Our target is a GIY-YIG catalytic domain-containing protein from Paenibacillus.

Here is the target sequence: MSFVFHAGEYPEAPGCYLMKNAAGRIIYVGKSKNLRSRLRSYFQQRKHQKKTVQLVQEIASIEVVLVNNE

And here is the starting nanobody, numbered sequentially along its chain: QVQLQESGGGLVQAGGSLRLTCALSERISSNVLLGWFRQPPGKEREFVASLFVSDGSTHYTDSVKGRFTISRDNAENTLYLQMNSLKTEDTAVYYCAAFEGPPGTGRVKKEYWGQGTQVTVSS

Computed backbone of the complex, before any changes:
């Protein structure tokens, strides 16, 4: 497990996120009105679905893109 | 097997415009995301823009904000990138991509990539 999640590295802002595995392939895409809150929920141990646990174990990096383009 | 083909690249002066077209050879039934990525000279491939298939929402990297517009034509299996007010920093090979996964999730099971089209912006 080489990826360490630090919630403070992600903004409390709307946007989308791309989760990548160790090979650099995109394995999950999503969007949220609050990126930090959404991303934190994936790494909490409570109420994990089995497929979510598998996803989190594969994450090697997360790229975020802010949606505020006014 | 789905194939993606970019076109519309070329040489353009700074301040100019180009429209990139990505033709998909067939419809992707469980498509989650369509996107444009680029690889500047000597750099890693980077995100440019995306379009979520479920609701059409779009996202752009900060450097192209207000200048580039991603769109699609559902009937033609075509993705577009309208590139206005081009800068020399936009010089790159541009790739279109499609991401497929189970309905109702953000999971990606399969990626489809084009071969790329060169965009060169001269000063």

Every structure and binding effect we discuss is computed, not measured in a laboratory.

## Mutant 1: F99L+G106N+E111H

With F99L+G106N+E111H, the binder's predicted affinity falls. All three mutations sit in its CDR3 loop, where F99 originally rests against target I26, G106 hydrogen-bonds backbone to backbone with target V29, and E111 lies against target R25. The mutant has no reliable bound structure, so we cannot say which change hurts. We keep the starting design.

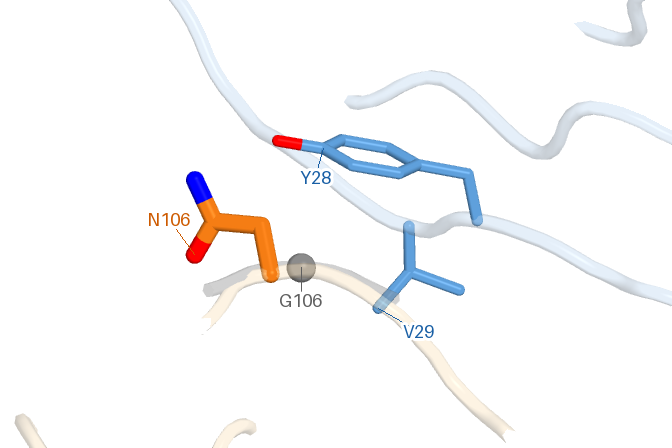
G106N is laid onto the earlier pose, with the old residue gray, the new one orange, and target Y28 and V29 blue. Throughout, dashed lines are the polar contacts of just the one model drawn; the discussion ignores those that don't recur across predictions.

## Mutant 2: E111H

As for E111H alone, this mutant is predicted to bind far more loosely than the start. Glutamate offers a negative charge beside the target's positive R25, whereas histidine is a mostly neutral ring. Losing that charge match is a plausible cause, though we have no trustworthy pose to check.

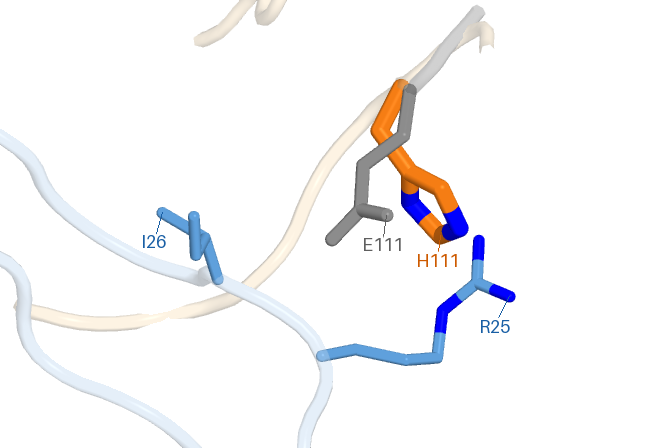
E111H is overlaid on the earlier pose beside target R25 and I26.

## Mutant 3: F99L+R107K+E111G

In terms of predicted binding, F99L+R107K+E111G is a large step backward. Binder R107 normally leans on target Y28 and K51 and hydrogen-bonds to the K51 backbone. Lysine keeps its charge but lacks arginine's broad, flat tip. The binder also loses a ring beside target I26 and an acid beside R25, so the blame stays unassigned.

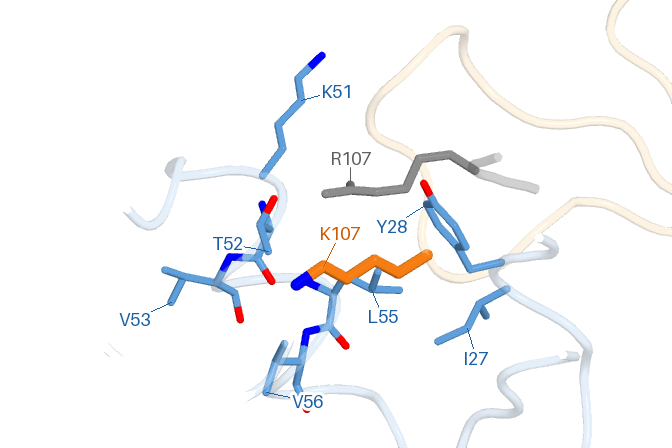
R107K appears on the earlier pose near target Y28, K51 and L55.

## Mutant 4: F52V+T58G+F99L

Swapping in F52V+T58G+F99L is expected to leave a much weaker binder. Here we reach CDR2, where F52 covers target strand residues C16, V29, G30 and K31, while binder T58 makes no lasting contact. Valine may cover too little surface, and glycine may loosen the loop, but we cannot separate either from F99L.

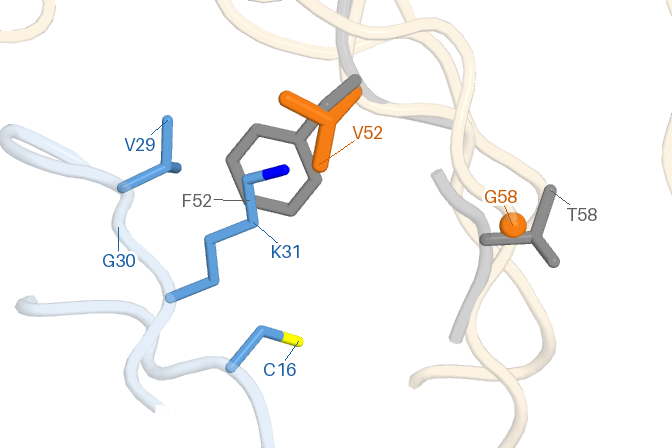
F52V+T58G is placed on the earlier pose with target C16, V29, G30 and K31.

## Mutant 5: G106R

G106R greatly weakens predicted binding. Recall that this binder glycine bonds directly to the backbone of target V29. Glycine allows a close approach and unusual backbone angles, and a bulky arginine could spoil either. That is an inference, since the mutant finds no convincing placement.

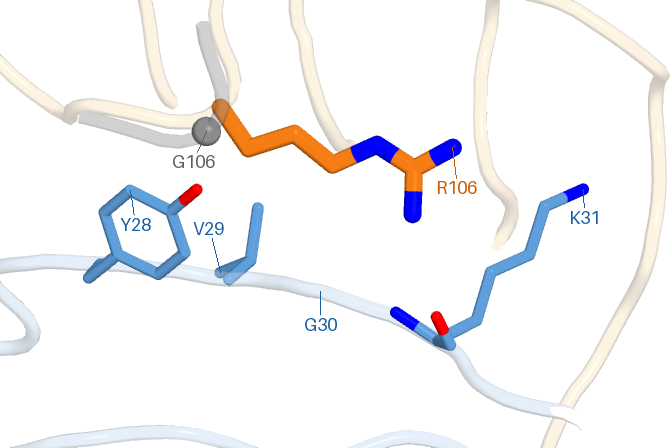
G106R is shown with target Y28, V29, G30 and K31.

## Mutant 6: F52R+F99L+E111D

According to the prediction, F52R+F99L+E111D binds far worse than the best design so far, still our starting sequence. The binder gains a positive charge near target K31, loses the ring against I26, and presents a shorter acid to R25. With these changes arriving together, we cannot judge any one of them.

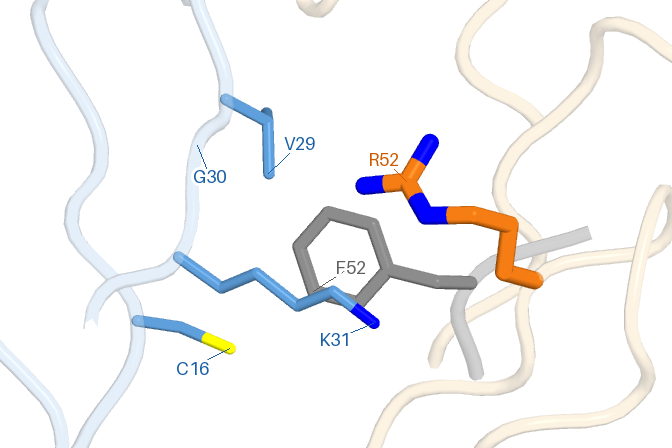
F52R is drawn with target C16, V29, G30 and K31.

## Mutant 7: P102L+P103G+G106R

With P102L+P103G+G106R, computed affinity falls sharply. Neither CDR3 proline holds a steady contact with the target, although both may stiffen the loop. G106R is already damaging alone, so we learn little about the prolines.

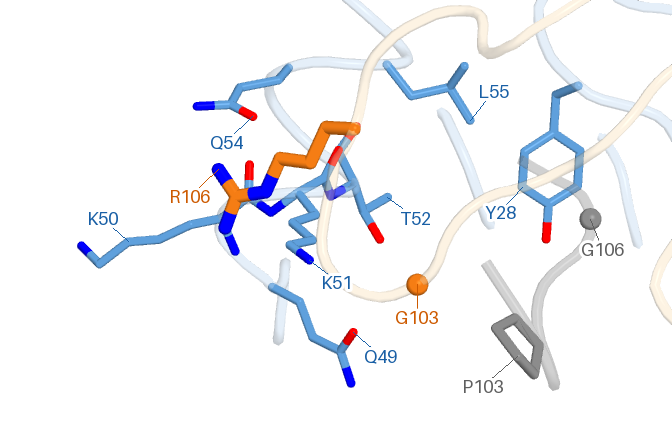
P103G+G106R is overlaid on the earlier pose near target Y28, K51 and L55.

## Mutant 8: F52L+G106Y+E111M

Turning to F52L+G106Y+E111M, we get much looser predicted binding. The binder trades its ring over target C16 for a smaller side chain, adds bulk at the backbone contact with V29, and loses its charge beside R25. Each could contribute, and no dependable pose helps us choose.

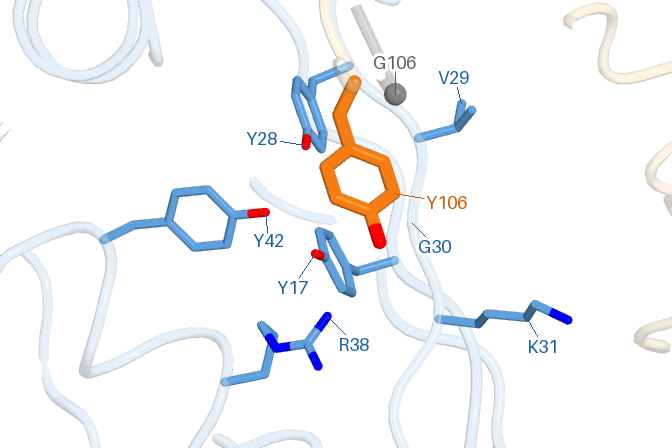
G106Y sits on the earlier pose among target residues including Y28, V29 and Y42.

## Mutant 9: S50E+D55I+G106S

For modelled binding, S50E+D55I+G106S is a major setback. In CDR2, S50 only grazes target C16, while D55 forms a salt bridge with target K31. Isoleucine cannot keep that bridge, and glutamate may bring charge into a poorly suited spot. We cannot tell whether a small serine at binder position 106 would be tolerated alone.

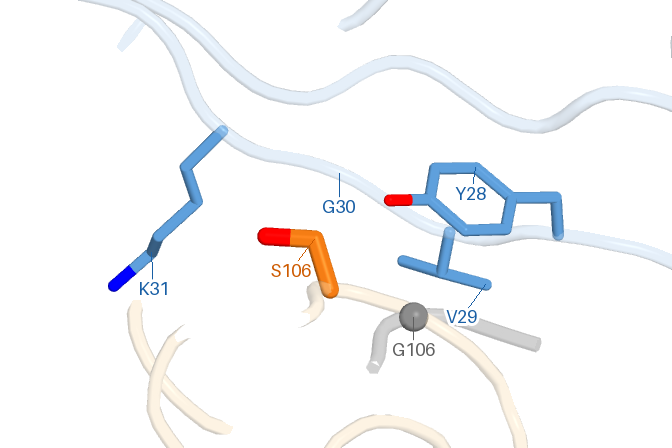
G106S appears beside target Y28, V29, G30 and K31.

## Mutant 10: D55R+R107L+V108L

Introducing D55R+R107L+V108L gives a far weaker binder in the prediction. In CDR3, V108 nestles against target I26 through V29 and shares a backbone hydrogen bond with I27. Valine favors strand-like geometry, which leucine may support less well. Meanwhile, D55R reverses the charge facing target K31, and R107L removes a polar tip near K51. Any of these might be responsible.

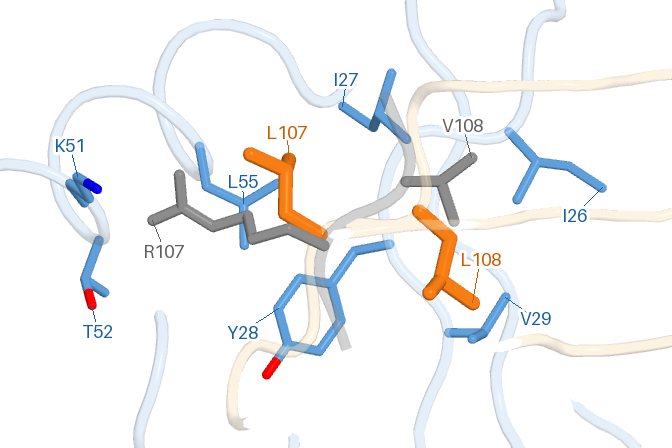
R107L+V108L is laid onto the earlier pose near target I26 through V29, K51 and L55.

## Mutant 11: D55L+G106H+R107F

D55L+G106H+R107F severely weakens computed binding. The binder gives up the acid that pairs with target K31, the glycine at V29 and the arginine against Y28. The replacements may fit this surface poorly, but their contacts cannot be predicted reliably.

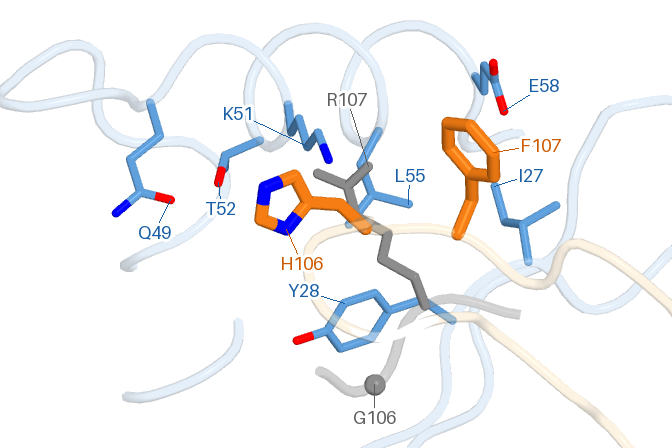
G106H+R107F is set on the earlier pose near target Y28, K51, L55 and E58.

## Mutant 12: F99Q

The prediction has F99Q binding far worse than the starting design. This isolates the binder position against target I26. A polar, flexible glutamine is probably a poor substitute for phenylalanine on that greasy side chain, though the mutant yields no clear pose.

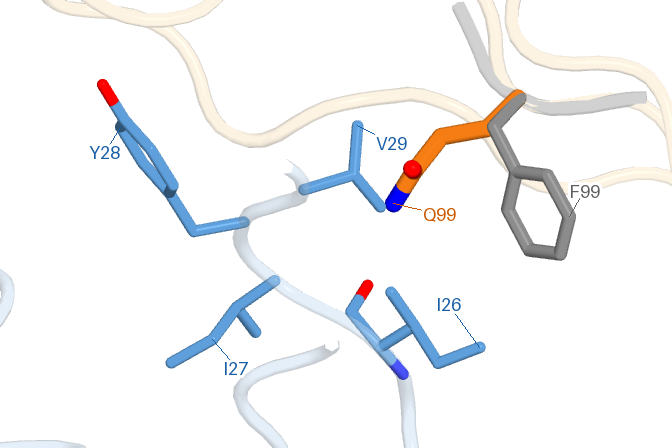
F99Q is overlaid on the earlier pose with target I26, I27, Y28 and V29.

## Mutant 13: E111D

With E111D, predicted affinity rises substantially. Where glutamate merely rests against target R25, aspartate forms a salt bridge. It is one carbon shorter, which seems to position the same charge better, and the gain comes despite binder V108 losing contact with target Y28.

Notice that mutant 6 also contains this mutation, and its companions apparently mask the benefit. We carry E111D forward in the best design so far.

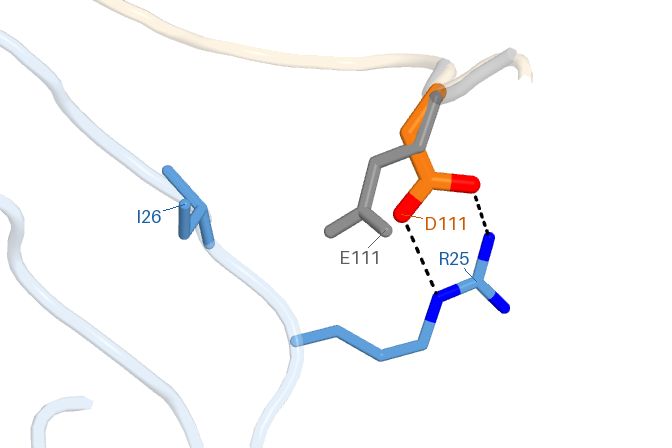
E111D is shown beside target R25 and I26.

## Mutant 14: S54D+G101Y+T105S

As for S54D+G101Y+T105S, added on top of E111D, the binder is predicted to hold more tightly. None of the original residues makes a persistent target contact. Now D54 in CDR2 forms a salt bridge with target K31, while in CDR3, Y101 settles against target V29 and S105 just brushes Y28.

The neighbors adjust too. Target Y28 gains a hydrogen bond from the binder's G106 backbone and regains contact with V108. Binder F52 loses target V29, and binder S57 and H59 lose K31. The added charge pairing and aromatic contact plausibly outweigh those losses, but no single mutation earns the credit. We keep all three.

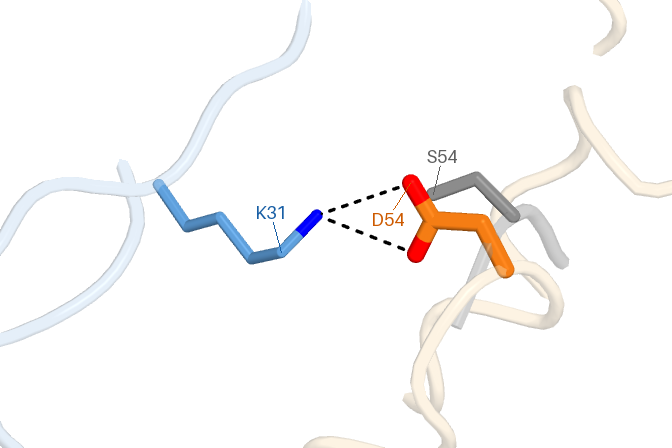
S54D is drawn with target K31.

## Mutant 15: F52R

In predicted binding, F52R is a long step back from the best design so far. The binder's ring lies over target C16, G30 and K31. Arginine likely fits that patch poorly and may repel the lysine, although its placement is uncertain. This could also help explain mutant 6.

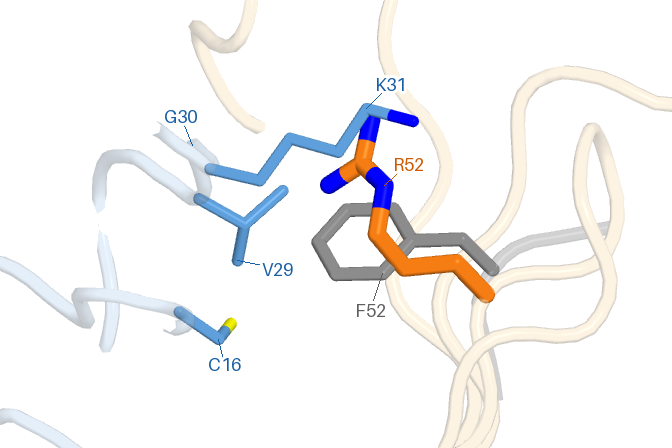
F52R appears with target C16, V29, G30 and K31.

## Mutant 16: F99L+G106D+D111N

Swapping in F99L+G106D+D111N is predicted to leave the binder much weaker. Asparagine is about the size of aspartate but cannot form the salt bridge with target R25. The binder also loses its ring against I26 and the glycine bonded to Y28 and V29. Without a credible pose or separate mutants, the cause remains open, and we discard these mutations.

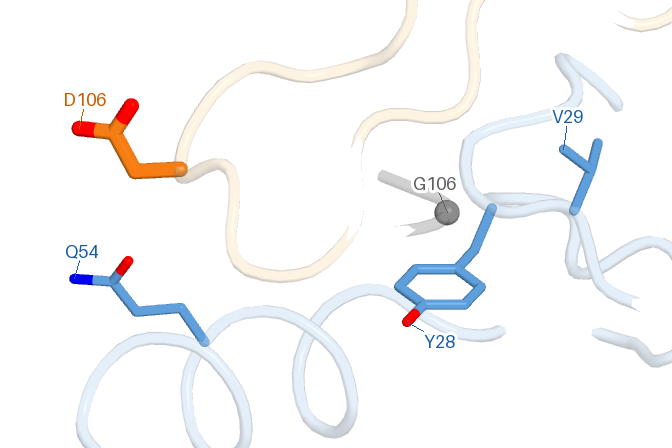
G106D is placed on the earlier pose near target Y28, V29 and Q54.

## The final design

The overall best is mutant 14, carrying S54D+G101Y+T105S+E111D. It is predicted to bind far better than the start, with moderate confidence in the modelled interface.

Here is its sequence: QVQLQESGGGLVQAGGSLRLTCALSERISSNVLLGWFRQPPGKEREFVASLFVDDGSTHYTDSVKGRFTISRDNAENTLYLQMNSLKTEDTAVYYCAAFEYPPGSGRVKKDYWGQGTQVTVSS

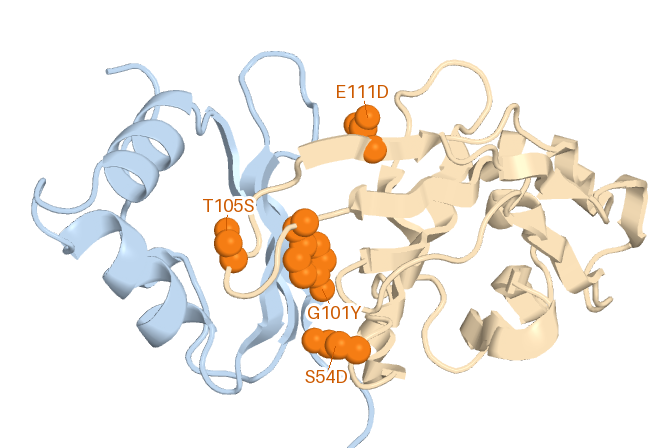
The whole final complex shows the target in pale blue, the binder in pale orange and the mutated side chains as orange spheres.

So what does this target want? The predictions favor hydrophobic cover from binder F52 over target C16 and G30, F99 on I26, and Y101 on V29, supported by framework L33, F37 and F47. They also favor CDR3 backbone pairing, with glycine at 106 against target V29 and valine at 108 against I27.

Around that core, they favor complementary charges: binder D54 and D55 at target K31, the short acid D111 at R25, and R107, which in the final model pairs with target E58.

The clearest things to avoid, each predicted to be costly on its own, are arginine at binder position 52 or 106, glutamine at 99, and histidine in place of the acid at 111.